Biochemist: The target is a TetR/AcrR family transcriptional regulator from Kibdelosporangium: MAQEFQRARRPEQKQQRYDAILSAARALAERDSVRDTSLADIAAEVGMHKSALLKYFTTRDEIYLKLAAEDYMSLAVEIREALAKAESIGDVAAVFSRTLAARPLLCDLIAHVPLNLERTVPLEAVREYKLAIMPGLYELAEDIRGVLPSMTDEALLDLITMVTAVAASLHQLGNPPETLARLYREMPELGHTWMDFEPTLRRIIETFLRGQQAR

The starting minibinder is: SRKRELMIELFEALFSDDDDVDEDEVLEIVKKLNPSEIFFIMHFFGPTDRGSKVGRKLERLLQ

Here is the predicted structure of the unmutated complex.
Amino acid sequence: MAQEFQRARRPEQKQQRYDAILSAARALAERDSVRDTSLADIAAEVGMHKSALLKYFTTRDEIYLKLAAEDYMSLAVEIREALAKAESIGDVAAVFSRTLAARPLLCDLIAHVPLNLERTVPLEAVREYKLAIMPGLYELAEDIRGVLPSMTDEALLDLITMVTAVAASLHQLGNPPETLARLYREMPELGHTWMDFEPTLRRIIETFLRGQQAR
Amino acid sequence: SRKRELMIELFEALFSDDDDVDEDEVLEIVKKLNPSEIFFIMHFFGPTDRGSKVGRKLERLLQ
């Protein structure tokens, strides 16, 4: 006589599959970069047929947009907690450089999100992304002003813009595509080995903030 | 927070179709926000084509 065990199907099981897909996408992008990771690669990593994965996400970029939103929200929480103890320009710069250095996928994605957003993902995914990140980034800007009260609205937006651009650039310089990586191994004088991500980002942020505080 | 919810509501009211904005709804939300909150929504997403539409709609309504 066959024994049947039936497990109640719950929304948590769909969420677990969602989380597995996101975890696989993160691991692959951290190993091979976002640019070199395909939807088929993600399906293989999680052990799904591509057709089953499409029931969860329509494109690869939708998966990475979701991960970027998660990393922005995690970043905002960590920075807010650290800024509660911050007293100086140096503290603010250290908090930002450290927390971004801990999020290589976010730094890889930062350069791609604006360029690809309008072309590759549904409008609803863009809306969800912006709604997910906008309040936390505003609150972050106000937390910086709490530490550095003279910061204007324009200076805070300039800071976010600059940090975003520099973090993306420093990540790319430290993680060149394989063709450039091979060139730099053969001709080290062409590389950017002097630009460590965290110390360089910290220095640039400190310089910007001191310029804004000049009185 | 209540301010966070108001900022979300304003963004949602503006992110729809270019010309399909409930202006009275938007202006009621704006009355409850401070200038820094309004500035941030107006300019934060400006570089993208879709984000700049939010900023332009809000700027137009507040002339």

All structures and outcomes here are computed predictions, unconfirmed by experiment.

How do D49W and R50P change predicted affinity? In the binder's loop, D49 sits near the target's like-charged E118, and R50 rests against E118 and L123.

Structural biologist: They probably lower it, so we keep the original. No reliable bound arrangement emerges. Proline may restrict the loop while removing arginine's contacts.

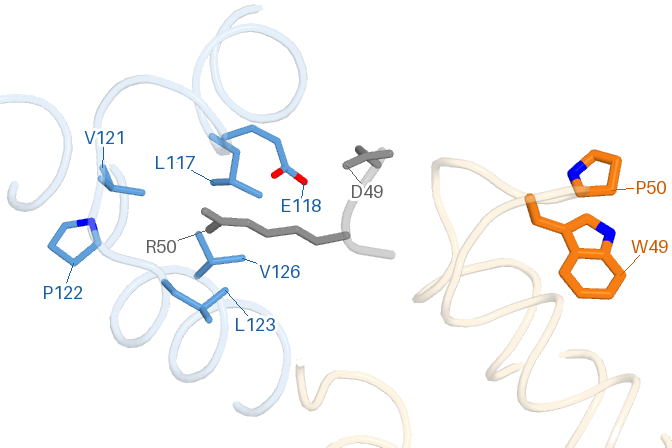
D49W and R50P overlaid on the earlier pose near target E118 and L123, with old side chains gray, new ones orange and target residues blue. Here and below, any dashes link polar atoms that lie close in one sampled model; the description keeps to bonds found in a majority of the models.

Biochemist: What's your verdict on F15M with F40W: help, hindrance or neither? F15, in the binder's first helix, touches target L123 and R127; F40, in its third, touches L137 and Y138.

Structural biologist: Neither, really, in the prediction, so neither stays. W40 additionally reaches target A141, L156, L157 and I160 and hydrogen-bonds to D153, but M15 only grazes R127. Gain and loss may cancel.

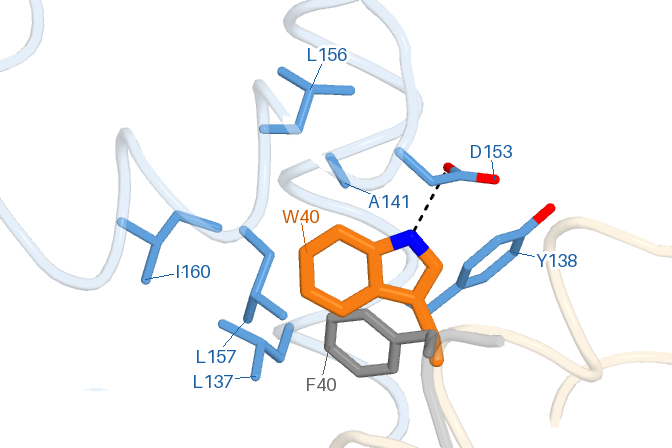
F40W beside target L137, Y138 and D153.

Biochemist: With F40V and R50N replacing those same contacting residues, should the binder hold on as well?

Structural biologist: No, it's predicted to hold far less well, with no dependable pose. Valine may be too small for the target's hydrophobic patch, though R50N could contribute.

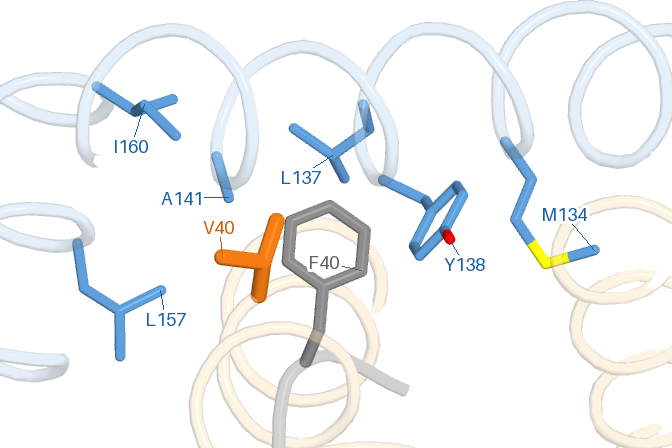
F40V near target L137 and Y138.

Biochemist: How do E37Q and F44A affect the modelled bound state? Binder E37 lies against target Y138, and loop residue F44 against L137 and I160.

Structural biologist: It's stabilised, and this becomes the working design. Q37 retains Y138, while A44 just brushes L137 and L157. Binder N34 and S36 gain hydrogen bonds to target Y138 and R145, respectively. Shedding bulk, or a negative charge near an acidic surface, may let the third helix seat better.

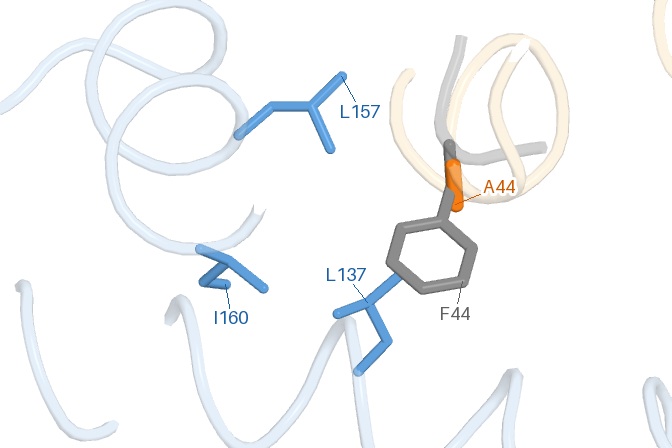
F44A near target L137, L157 and I160.

Biochemist: Do E23I and F40W tighten or loosen predicted binding? E23, in the binder's second helix, has no lasting contact; F40 now touches target L137, Y138, A141, D153 and L157.

Structural biologist: Loosened, by the look of it, so both are dropped. I23 makes no contact, W40 spreads out as before, and binder R50 loses hydrogen bonds to the target backbone at E118 and V121. The cause is unclear.

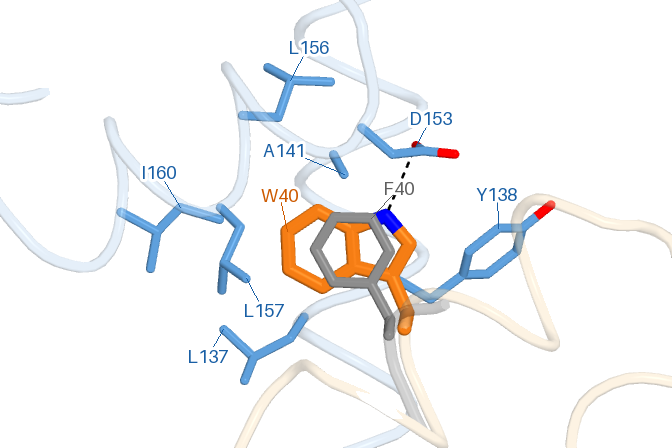
F40W beside target D153, L156 and I160.

Biochemist: What do Q37Y and F39H do to computed affinity? Binder Q37 meets target Y138, and F39 meets D153, E154 and L157.

Structural biologist: They probably lower it sharply, and no convincing complex forms. Tyrosine might crowd Y138, or polar histidine might cover L157 poorly.

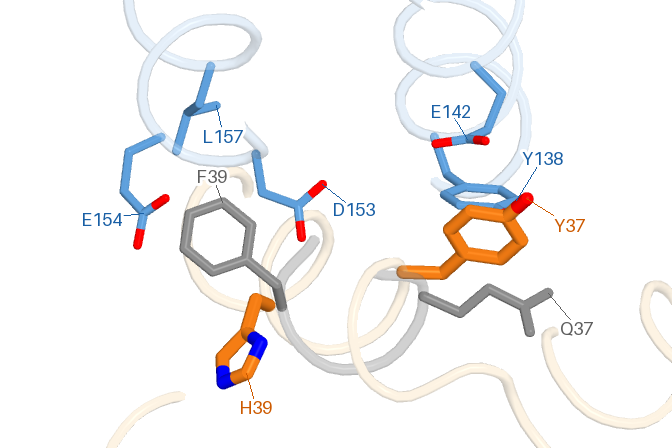
Q37Y and F39H overlaid on the earlier pose near target Y138 and L157.

Biochemist: Do R4Y, F40W and T48L help or hinder? Binder R4 touches target P135 and salt-bridges E139, F40 occupies its hydrophobic patch, and T48 has no steady partner.

Structural biologist: A predicted hindrance, so none is kept. W40 again packs broadly and L48 reaches target E118 and V126. Y4 touches P135 and E139 but cannot form the salt bridge, which may outweigh those gains.

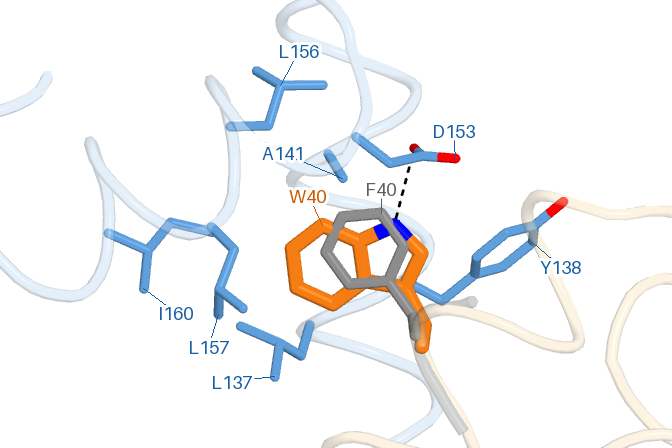
F40W among target L137, A141 and L157.

Biochemist: Is the grip expected to survive I8T and T48S? Binder I8 lies against target L131 and P135; T48 remains unengaged.

Structural biologist: No, it's predicted to be much weaker, without a trustworthy pose. I suspect threonine's hydroxyl suits that nonpolar spot poorly, though the changes weren't separated.

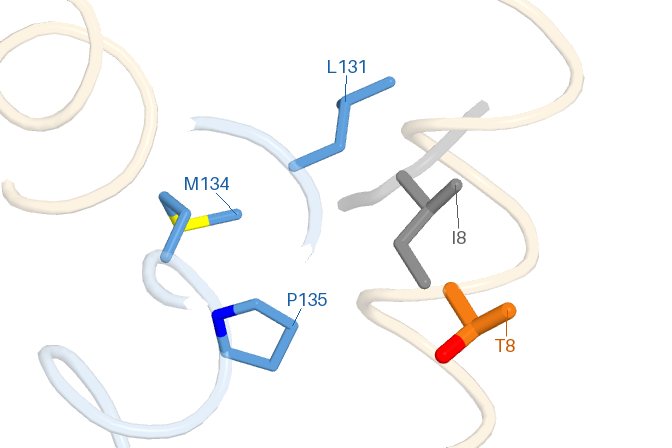
I8T near target L131 and P135.

Biochemist: How would you characterise the modelled complex with M7R and H43F? Binder M7 nestles against target M134 and Y138, while H43 skims L157.

Structural biologist: Strongly destabilised, with its arrangement uncertain. Arginine may bring charge into a greasy contact, and phenylalanine's role is unresolved.

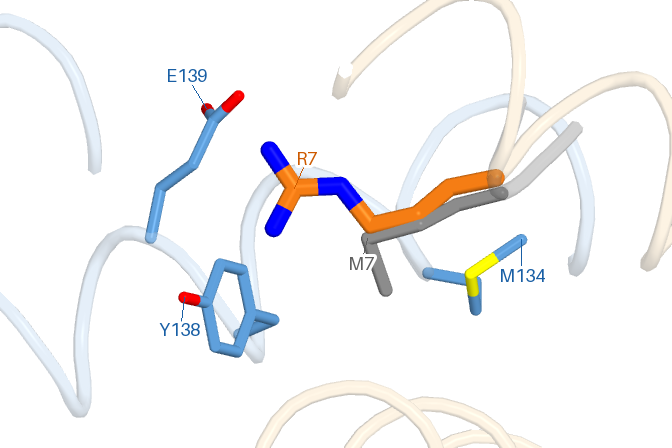
M7R overlaid on the earlier pose near target M134 and Y138.

Biochemist: Is predicted binding tighter or looser with E12A and S36G? Binder E12 salt-bridges target R127 and touches L131; S36 touches Y138 and hydrogen-bonds to R145 and D153.

Structural biologist: Much looser, it seems, and no pose is credible. Neither replacement can make those polar side-chain bonds, and glycine may also weaken the helix.

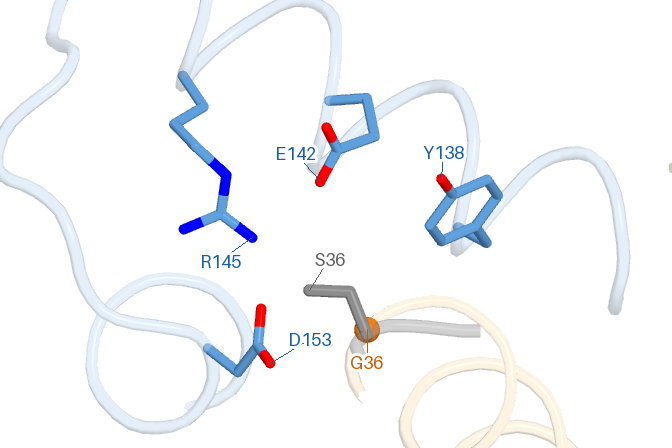
S36G overlaid on the earlier pose near target R145 and D153.

Biochemist: How do M7L and S36D shift predicted affinity? They replace the methionine on target M134 and Y138 and the serine bridging R145 and D153.

Structural biologist: Probably far downward, again without a settled pose. Aspartate could repel D153, and branched leucine may fit less readily than flexible methionine.

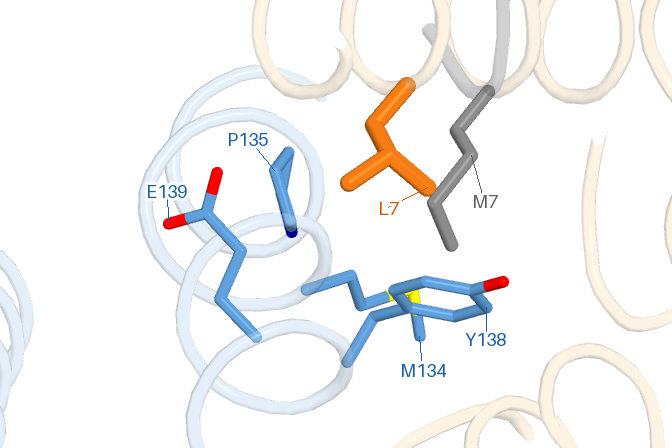
M7L near target M134 and Y138.

Biochemist: Your verdict on F15M, T48L and D49W? Binder F15 contacts target L123 and R127, while neither loop residue now has a steady partner.

Structural biologist: A help, by the prediction, and all three join the working design. M15 touches target R127 and L131, with a backbone hydrogen bond to R127, and binder I41 gains M134. L48 and W49 make no lasting contact, and R50 loses its bonds to the target backbone. The binder may have reseated, but no single change earns the credit.

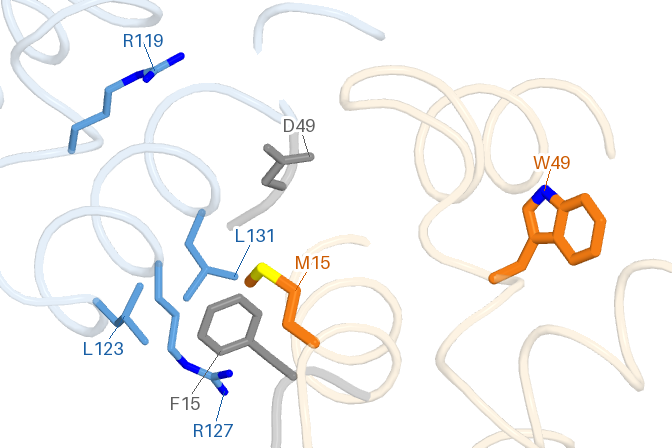
F15M and D49W with target R119, L123, R127 and L131.

Biochemist: Should it hold as well with F40W and I41V? Binder F40 currently touches target Y138, A141, D153 and L157, and I41 touches M134.

Structural biologist: Yes, and even better in the model, so both carry forward. V41 keeps M134, while W40 adds L137, L156 and I160, and its ring NH can supply the hydrogen bond to D153. Tryptophan made similar contacts in rounds that brought no gain, so its value probably depends on its surroundings, perhaps including the smaller valine.

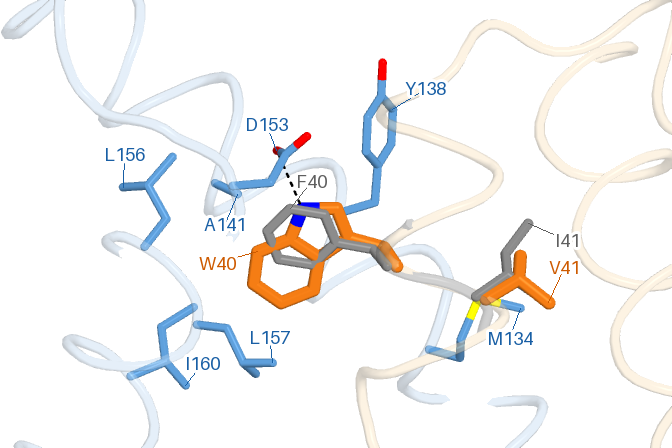
F40W and I41V beside target M134, D153 and I160.

Biochemist: What happens to the modelled bound state with R4Y and S16H? Binder R4 still touches target P135 and pairs with E139; S16 has no stable contact.

Structural biologist: It's greatly destabilised. Y4 touches P135 and Y138 and hydrogen-bonds to E139, while H16 finds no partner. Binder I8 loses target P135, and F45 loses I133 and L137. Giving up the salt bridge may shift the binder.

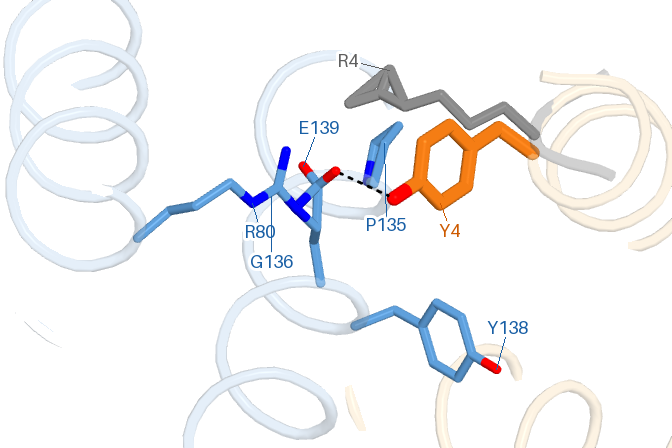
R4Y beside target P135, Y138 and E139.

Biochemist: Do R4Y, I8V and F45I tighten or loosen predicted binding? Besides R4's salt bridge, binder I8 touches target P135, and F45 covers K130, I133, M134 and L137.

Structural biologist: Loosened, apparently. Y4 again hydrogen-bonds to E139, V8 touches L131 instead, and I45 scarcely reaches K130. Losing both the charge pair and the ring's broad packing is a plausible explanation.

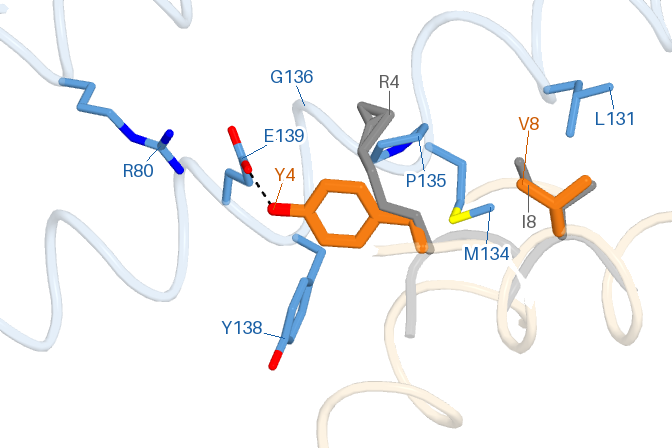
R4Y and I8V near target L131, P135 and E139.

Biochemist: How do M7Y and W40H alter expected affinity? Binder M7 sits on target M134 and Y138, and W40 spans the patch from L137 to I160.

Structural biologist: They probably cut it steeply, leaving no reliable pose. Tyrosine may be too rigid there, and histidine too small and polar for the patch.

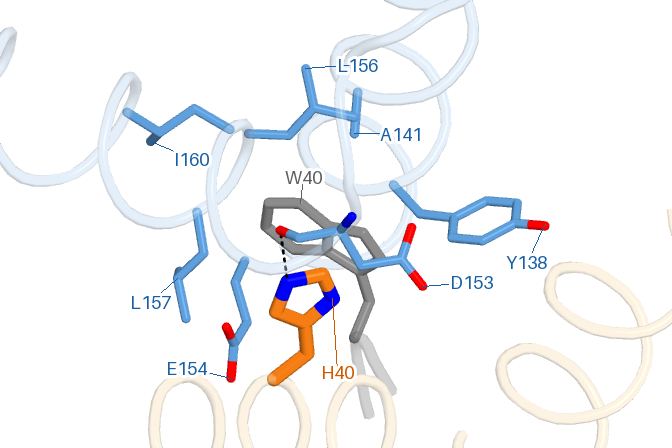
W40H near target Y138, D153 and L157.

Biochemist: Are S36K and F45E a help or a hindrance? Binder S36 bonds to target R145 and D153, and F45 lies across K130, I133, M134 and L137.

Structural biologist: A large predicted hindrance, despite new salt bridges from K36 to D153 and E45 to K130. K36 also sits near positive R145, and E45 loses M134 and L137. Repulsion and lost hydrophobic packing probably outweigh the pairings.

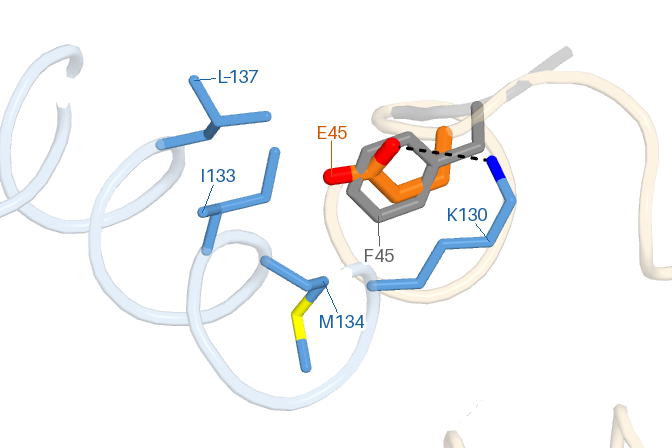
F45E beside target K130, I133, M134 and L137.

Biochemist: Which design comes out best overall?

Structural biologist: The working design, carrying F15M, E37Q, F40W, I41V, F44A, T48L and D49W, is predicted to bind far better than the start, with a confidently modelled interface: SRKRELMIELFEALMSDDDDVDEDEVLEIVKKLNPSQIFWVMHAFGPLWRGSKVGRKLERLLQ

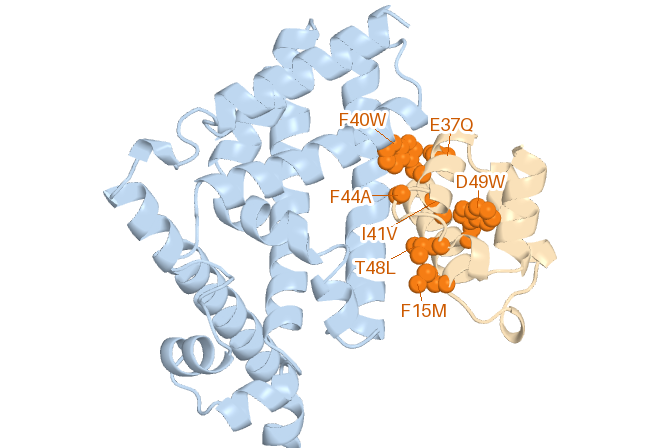
The final complex, with the target pale blue, the binder pale orange and changed side chains as orange spheres.

Biochemist: What does this target want from a binder?

Structural biologist: The predictions favor a hydrophobic core flanked by matched polar contacts. Binder M7, I8, F11 and V41 cover the target's stretch from K130 to Y138. Large aromatics suit position 39 against L157, 45 against I133 and M134, and 40 between L137 and I160, where tryptophan's benefit depends on context.

Around that core, they favor binder R4 opposite target E139, E12 opposite R127, and a small, neutral serine at 36 between R145 and D153. Glutamine at 37 and alanine at 44 work as a pair.

They argue against shrinking the aromatics at 40 and 45, putting polar groups into the core, or charging position 36. Since every change came with others, these individual preferences remain inferences.